# Reshaping a nanobody's interface with a Fusobacterium DUF1893 protein

The target was a DUF1893 domain-containing protein from Fusobacterium.

Target sequence: MNNIMRIKKIFLENRNVNIMILKNNEIVYYSNEKGIFSMYNLYKNNKNILNNAVIADKIVGRAIAIIAIASKVRGIYAKIISKNAYDLLVKNNIKVEYQKKVLSILNHNGSDKCPVEKLAENIGSADALILLLDKFLKGR

Starting nanobody, numbered sequentially along the chain: DVQLVESGGGLVQPGGSLRLSCAASESNLSKLSIAWYRQGPGEQRELVAVILTIGATNYADSVKGRFTISRDNAKNMVYLLMSNLRPEDTAVYYCNRLFYTPWGQGTQVTVSS

Predicted structure:
């Protein structure tokens, strides 16, 4: 069983988990909070965890894709992935599996793009994205 | 396969403390994410505490502030320190590799006056 299939099975069996990271046949990280918080914190403080890892995440948008590419993530399983994130990951040779691909990731009531997606819309680098997320997550 | 053995359970009064131990005979616990689970009578098993390979810890809301998971790499042990125990903490406690399905025998904790 390849690592994406392995993490997918574990992830679907643990529905309260929003993100898992598998590396060297071991779950090395998980969180019940949205994956962007985990990816942001790991990129800033412990980015070696992400190198050559496989990630399972409920919702994958452009921000997560940018961080995954910069961190040399090997593969991603997403329950929901945006078209933009999918295209970006595939272009950068990251293996992607998903349950559902959507045009845009929306806010909880469906009226507009998710705020993080709006921040990442025109960002191409992880370092630039992290600076914006620093402001956004600290109330800016 | 990793085989983990739980110990340290027992009978304790409400408000009391216990320390559970998780030992491995042939595996280096510092390379594994280890979790404590518990299962009360007729209940489903629930995740209680986790220590990840990177050292970070997670706890179920029902035990936050009362339970502490720790790792002693020199002794190749993981511990669960349980404080301020309540009757609802009564369960068989299992240590296992995080999200791994084969289970050991567990160790019984009974909180009763």
């Amino acid at each position: 069983m390849n690592n994406i299939m392995r993490i997918k099975k574990i992830f679907l069996e643990n529905r309260n988990v929003n993100i898992m990271i598998l590396k060297n046949n071991e779950i090395v990280y998980y969180s019940n909070e949205k994956g962007i918080f985990s990816m942001y914190n790991l990129y800033k403080n412990n980015k070696n965890i992400l190198n050559n890892a496989v990630i399972a995440d409920k919702i994958v948008g452009r921000a997560i894709a940018i961080i995954a590419i910069a961190s040399k993530v090997r593969g991603i399983y997403a329950k929901i992935i945006s078209k933009n994130a999918y295209d970006l990951l595939v272009k950068n040779n990251i293996k992607v599996e998903y349950q559902k691909k959507v045009l845009s990731i929306l806010n909880h009531n469906g009226s507009d793009k998710c705020p993080v997606e709006k921040l990442a819309e025109n960002i191409g680098s992880a370092d630039a994205l992290i600076l914006l997320l620093d402001k956004f997550l600290k109330g800016r | 396969d990793v085989q983990l053995v739980e110990s340290g359970g027992g009978l304790v009064q409400p408000g009391g403390s216990l320390r559970l131990s998780c030992a491995a005979s042939e595996s280096n616990l510092s390379k594994l994410s280890i979790a404590w689970y518990r299962q009360g009578p007729g209940e489903q098993r629930e995740l209680v505490a986790v220590i990840l390979t990177i050292g970070a810890t997670n706890y179920a809301d029902s035990v936050k502030g009362r339970f502490t998971i720790s790792r002693d790499n020199a002794k190749n042990m993981v511990y669960l320190l349980m404080s301020n125990l309540r009757p609802e903490d009564t369960a068989v406690y299992y240590c296992n590799r995080l999200f791994y399905t084969p289970w050991g025998q567990g160790t019984q904790v009974t909180v009763s006056s």

Every structure and every verdict on binding here came from a computed prediction of the interface, not from measurement.

## CDR2 beside the target's Tyr30

Val50Gln + Asn58Lys was predicted to weaken binding greatly relative to the starting nanobody, which served as the reference. Both original residues rested against the target's Tyr30, and Asn58 also hydrogen-bonded to it. The longer replacements may have crowded that ring, but the design could not be placed reliably on the target, so its contacts were unknown.

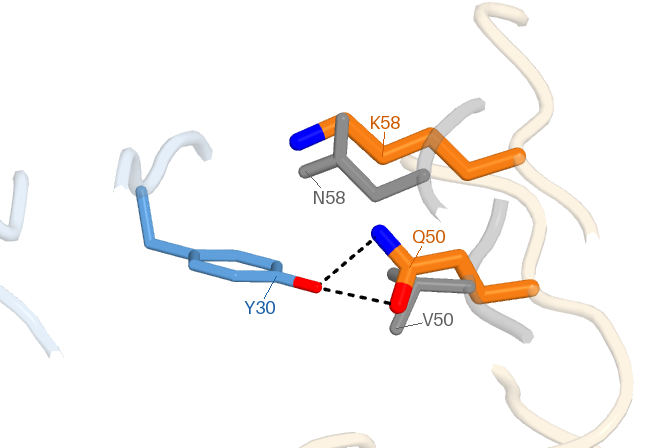
Val50Gln + Asn58Lys beside target Tyr30, with old side chains in gray, new ones in orange and the target in blue. Each close-up shows one of several predicted models, with close polar atoms joined by dashes; the text counts only contacts that most of the models share.

## The hydrophobic pair in CDR3 and the neighboring loops

Leu32Pro + Thr53Val + Asn58Gln + Phe99Ser was a far poorer predicted binder, with no dependable pose. In the reference, Phe99 lay against the target's Ile10, Asn14, Met20, Ile27 and Tyr30, a largely nonpolar patch. Serine probably left it uncovered, while proline may have distorted CDR1 where Leu32 had met target Glu26.

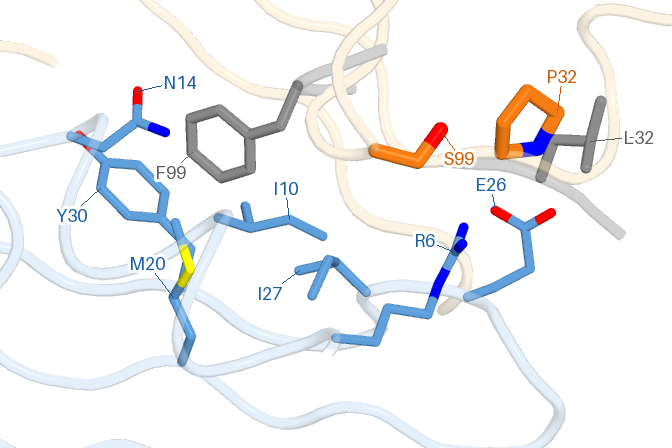
Phe99Ser and Leu32Pro, with target residues including Ile10, Met20, Glu26 and Tyr30.

Leu32Pro + Leu98Ile + Phe99Met was expected to reduce affinity sharply. Leu98 had sat against target Ile27 and Tyr30. Both CDR3 replacements stayed hydrophobic, but without a trustworthy pose, their altered shapes could not be separated from the effect of the proline.

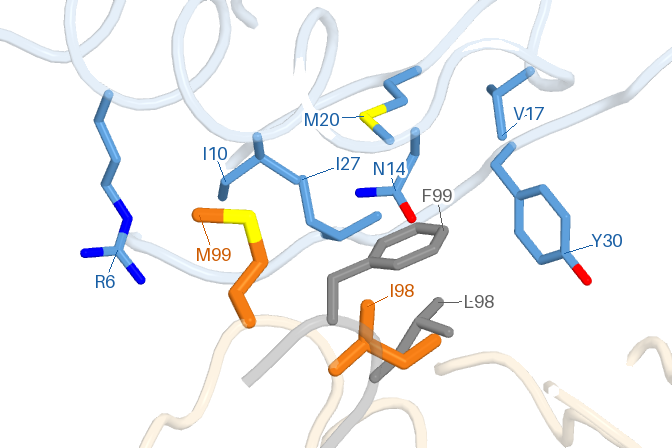
Phe99Met and Leu98Ile laid onto the reference pose, near target Ile10, Met20, Ile27 and Tyr30.

Leu52Ile + Leu98Trp was expected to hurt badly, and its placement was uncertain. Leu52 had lain along the target strand at Val28 and Tyr29. Isoleucine, branching nearer the backbone, may have fitted less well there, or tryptophan may have overfilled the space beside target Ile27 and Tyr30.

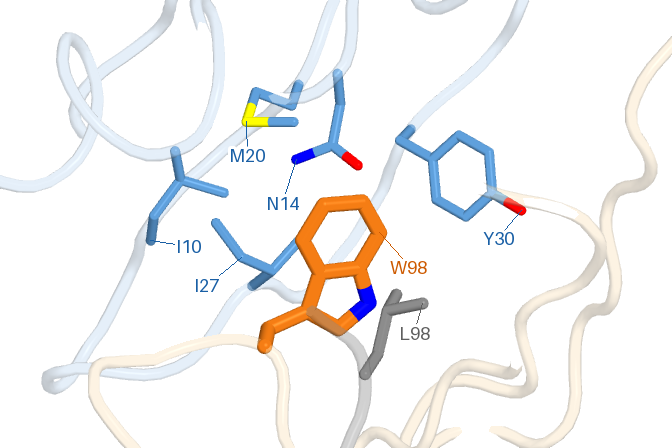
Leu98Trp among target Ile10, Asn14, Met20, Ile27 and Tyr30.

With Asn58Ser + Phe99Gln, binding was predicted to weaken greatly. No credible complex emerged. Serine may have been too short to keep Asn58's hydrogen bond to target Tyr30, and glutamine brought a polar amide to the patch that the phenyl ring had covered.

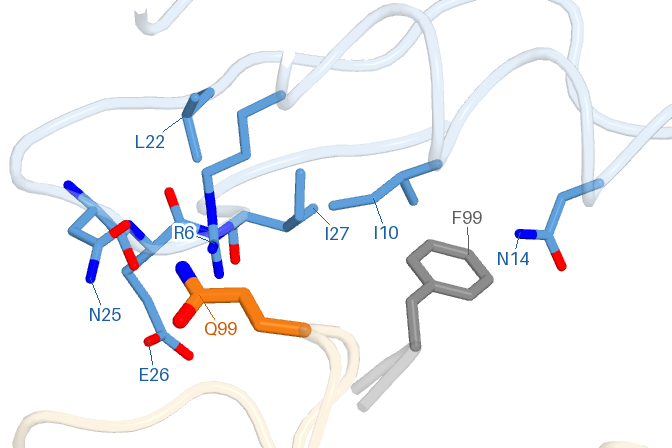
Phe99Gln laid onto the reference pose, near target Arg6, Ile10, Asn14 and Ile27.

Leu32Gln + Asn58Gln + Leu98Ile + Phe99Tyr gave a poorer predicted binder. Gln32 and Ile98 kept their predecessors' contacts, and Gln58 added a hydrogen bond to the backbone of target Tyr30. However, Tyr99 no longer reached target Ile27 or Tyr30, and the binder's Ser33 lost its backbone hydrogen bond to target Glu26. Those losses plausibly outweighed the new bond.

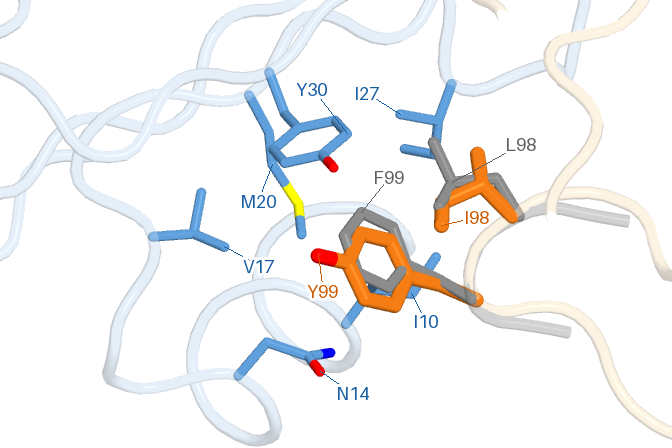
Phe99Tyr and Leu98Ile near target Ile10, Asn14, Met20, Ile27 and Tyr30.

Leu98Phe + Phe99Ser was expected to reduce affinity. The pose shifted, with Phe98 reaching target Met20 as well as Ile27 and Tyr30, while Ser99 met only Glu13. New contacts formed elsewhere, including a hydrogen bond from binder Tyr37 to target Asn14, but the binder's Asn58 and Arg97 lost theirs to target Tyr30 and Asn25. Moving the ring by one position apparently did not replace Phe99, and the starting nanobody remained the reference.

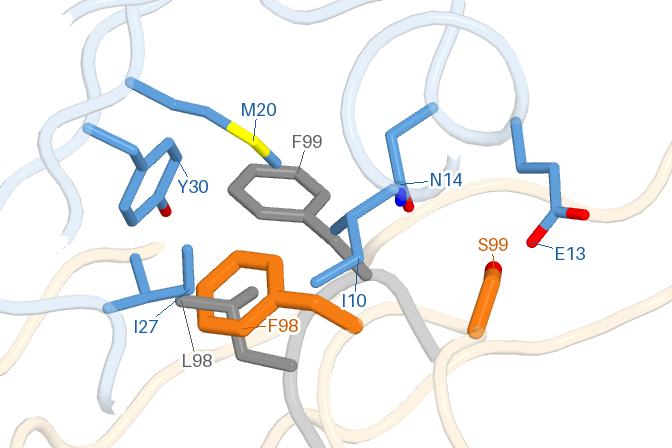
Leu98Phe + Phe99Ser near target Glu13, Met20, Ile27 and Tyr30, with the old binder laid onto the new pose.

## Polar contacts with target Glu13, Glu26 and Tyr30

Leu32His + Asn58Lys + Thr101Lys was predicted to strengthen binding and became the reference. His32 still leaned on target Glu26 and added a hydrogen bond that leucine's side chain could not offer. Lys58 lay along target Tyr30, bonding to its backbone instead of its side chain. Lys101 only grazed target Glu13, though the opposite charges may have helped. No mutation could be credited alone, but the tolerance of Lys58 here cast suspicion on its earlier partner, Val50Gln.

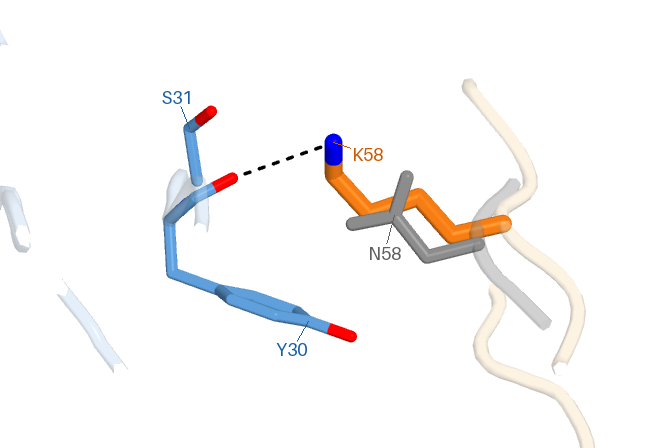
Asn58Lys beside target Tyr30 and Ser31.

## The target strand from Glu26 to Tyr30 and the adjoining patch

His32Tyr + Leu52Tyr + Thr53Tyr + Phe99Val was a much poorer predicted binder than the new reference. It had no reliable pose. The tyrosines added bulk near target Glu26 and Val28 and removed the hydrogen-bonding histidine, while valine was probably too small to span Phe99's patch.

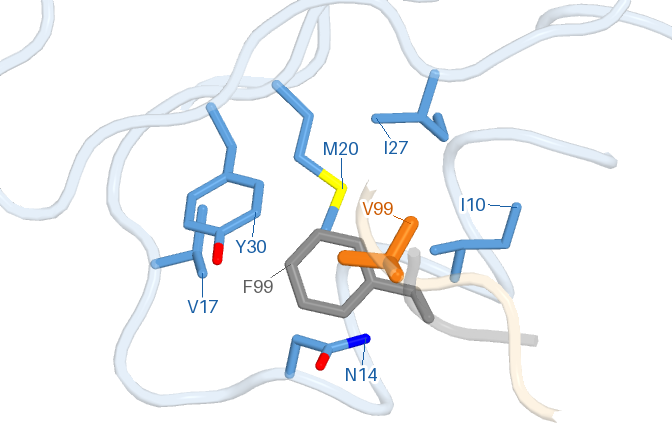
Phe99Val among target Ile10, Asn14, Val17, Met20, Ile27 and Tyr30.

For Leu52Arg + Leu98Asp + Phe99Leu, affinity was expected to fall steeply. The reference's Leu52 and Leu98 had touched target Val28 and Tyr30, respectively. The new contacts could not be established, but burying charges at such sites would cost them their favorable contact with water, and Leu99 lacked a broad aromatic face.

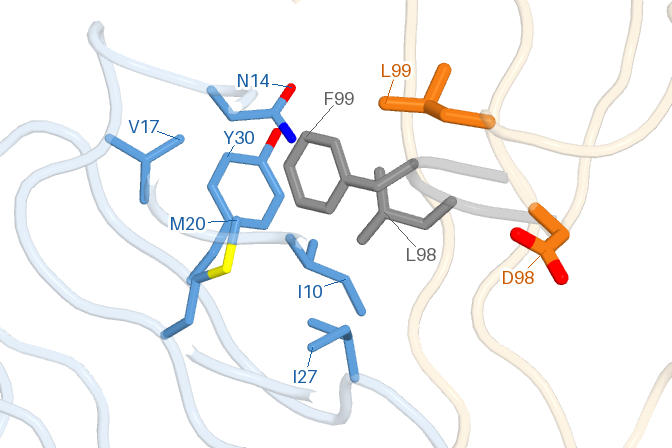
Phe99Leu and Leu98Asp laid onto the reference pose, near target Ile10, Met20, Ile27 and Tyr30.

Ser33Thr + Val50Ile was predicted to weaken binding severely. Ser33 had hydrogen-bonded to target Glu26 and the backbone of Ile27, and Val50 had abutted Tyr30. Each mutation added just one carbon, yet no convincing pose remained, suggesting that at least one site had little room for a larger branched side chain.

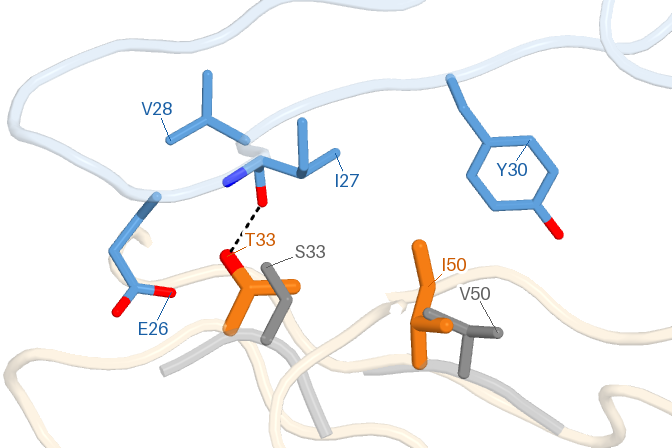
Ser33Thr + Val50Ile along target Glu26, Ile27, Val28 and Tyr30.

Leu52Ile + Ile54Ala + Lys58Tyr + Leu98Thr was expected to hurt greatly, and the complex was too uncertain to interpret. Alanine probably gave up Ile54's contact with target Ile49, tyrosine may have forfeited Lys58's bond to the target backbone, and threonine offered Tyr30 less nonpolar surface than Leu98 had.

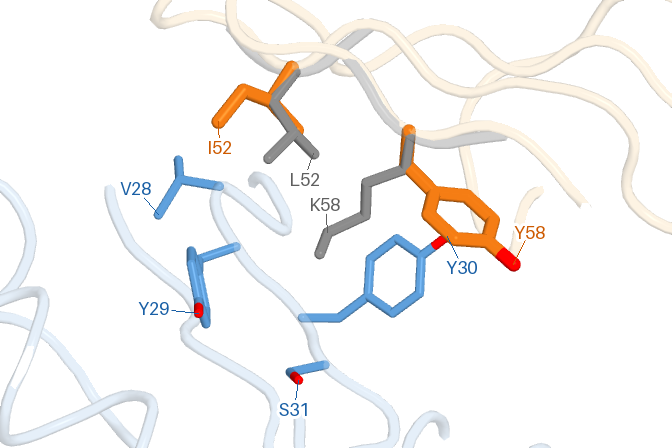
Lys58Tyr and Leu52Ile laid onto the reference pose, beside target Val28, Tyr29, Tyr30 and Ser31.

Leu52Phe + Thr53Ser was expected to enhance affinity, and both mutations joined the reference. Where Leu52 had touched only target Val28, Phe52 stretched across Ile27, Val28, Tyr29 and Tyr30. Ser53 settled against target Glu26, which threonine had merely brushed, and binder Ile54 gained contact with Val28. This broader coverage of the strand apparently outweighed the loss of Lys58's hydrogen bond to the target backbone.

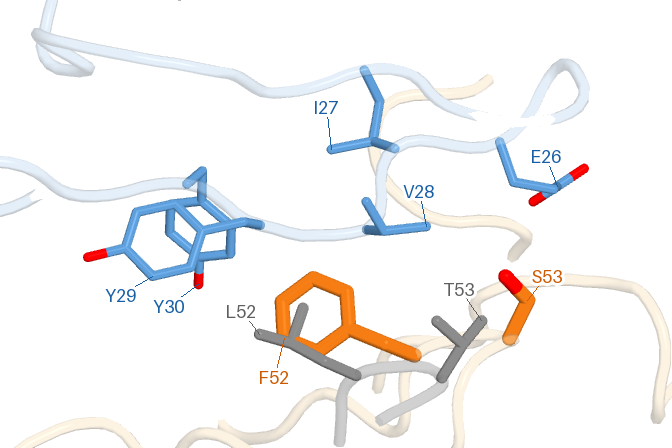
Leu52Phe + Thr53Ser along the target residues from Glu26 to Tyr30.

## Around target Arg6, Glu26 and Tyr30

Lys58Leu + Leu98Phe + Tyr100Asn produced a far poorer predicted binder that could not be positioned with confidence. Lys58 and Leu98 had both bordered target Tyr30, whereas Tyr100 only skimmed Arg6. Disturbed packing around Tyr30 was therefore a plausible cause, though no mutation was tested alone.

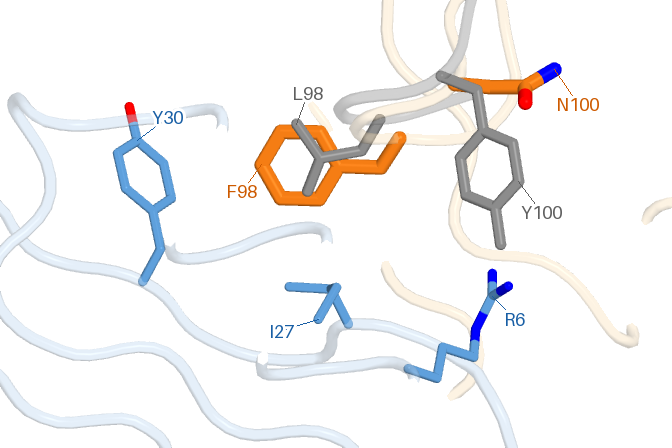
Leu98Phe and Tyr100Asn with target Arg6, Ile27 and Tyr30.

Lys58Gln + Arg97Asn was predicted to weaken binding. Gln58 restored a hydrogen bond to the backbone of target Tyr30, but Asn97 made no lasting contact. Arg97 had formed a salt bridge with target Glu26 and a hydrogen bond to the backbone of Asn25. These were probably worth more than relief from its closeness to the target's positively charged Arg6.

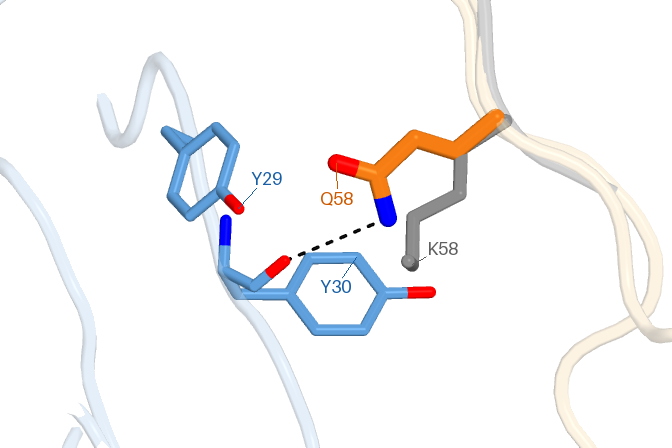
Lys58Gln beside target Tyr29 and Tyr30.

Ser33Gly + Val50Asn + Ala56Gly + Tyr100Gly was expected to help and became the reference. Asn50 stayed against target Tyr30 and added a hydrogen bond to it, so a short amide may have fitted where glutamine and isoleucine had not. Gly33 kept the backbone bond to target Glu26 but gave up serine's bond to Ile27, and neither Gly56 nor Gly100 made steady contact. The binder also lost His32's packing against Glu26 and Arg97's bond to Asn25, so the contacts explained the gain only in part.

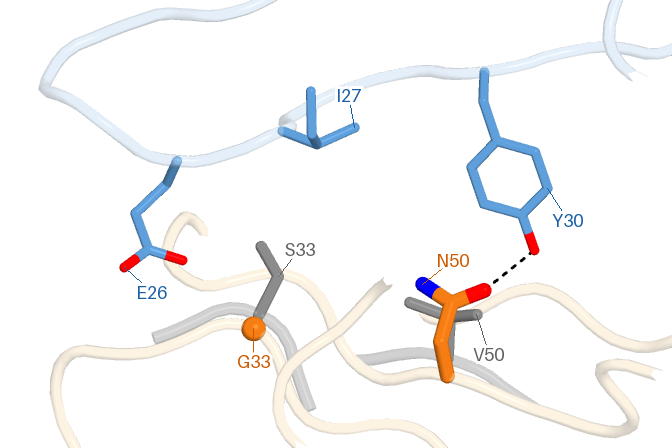
Ser33Gly and Val50Asn with target Glu26, Ile27 and Tyr30.

## The whole interface

The best design combined Leu32His + Ser33Gly + Val50Asn + Leu52Phe + Thr53Ser + Ala56Gly + Asn58Lys + Tyr100Gly + Thr101Lys. It was a far better predicted binder than the starting nanobody, with a confidently modelled interface in which Lys101 formed a salt bridge with target Glu13.

Final sequence: DVQLVESGGGLVQPGGSLRLSCAASESNLSKHGIAWYRQGPGEQRELVANIFSIGGTKYADSVKGRFTISRDNAKNMVYLLMSNLRPEDTAVYYCNRLFGKPWGQGTQVTVSS

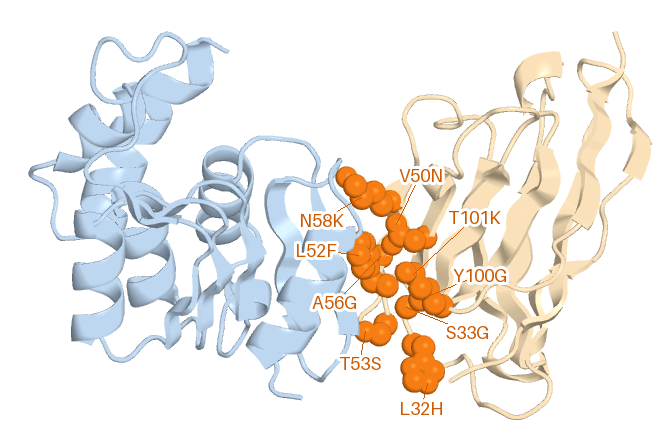
The final complex, with the target in pale blue, the binder in pale orange and side chains that differ from the start as orange spheres.

The predictions favored a binder that covered the target strand from Glu26 to Tyr30 and the nonpolar patch beside it. The binder's hydrophobic contribution came from Phe99 on that patch, Leu98 against target Ile27 and Tyr30, Phe52 along the strand and Ile54 against Val28 and Ile49.

Around this core they favored complementary polar groups: His32 and Arg97 toward target Glu26, Lys101 toward Glu13, and a short amide at position 50 toward Tyr30, with Lys58 alongside. Small residues suited binder positions 33 and 53.

The predictions argued against replacing Leu98 or Phe99, removing Arg97's charge, or adding branched bulk at positions 33 and 50. Extra hydrogen bonds from position 58 did not make up for losses elsewhere. Because mutations always came in groups, each of these preferences remained an inference.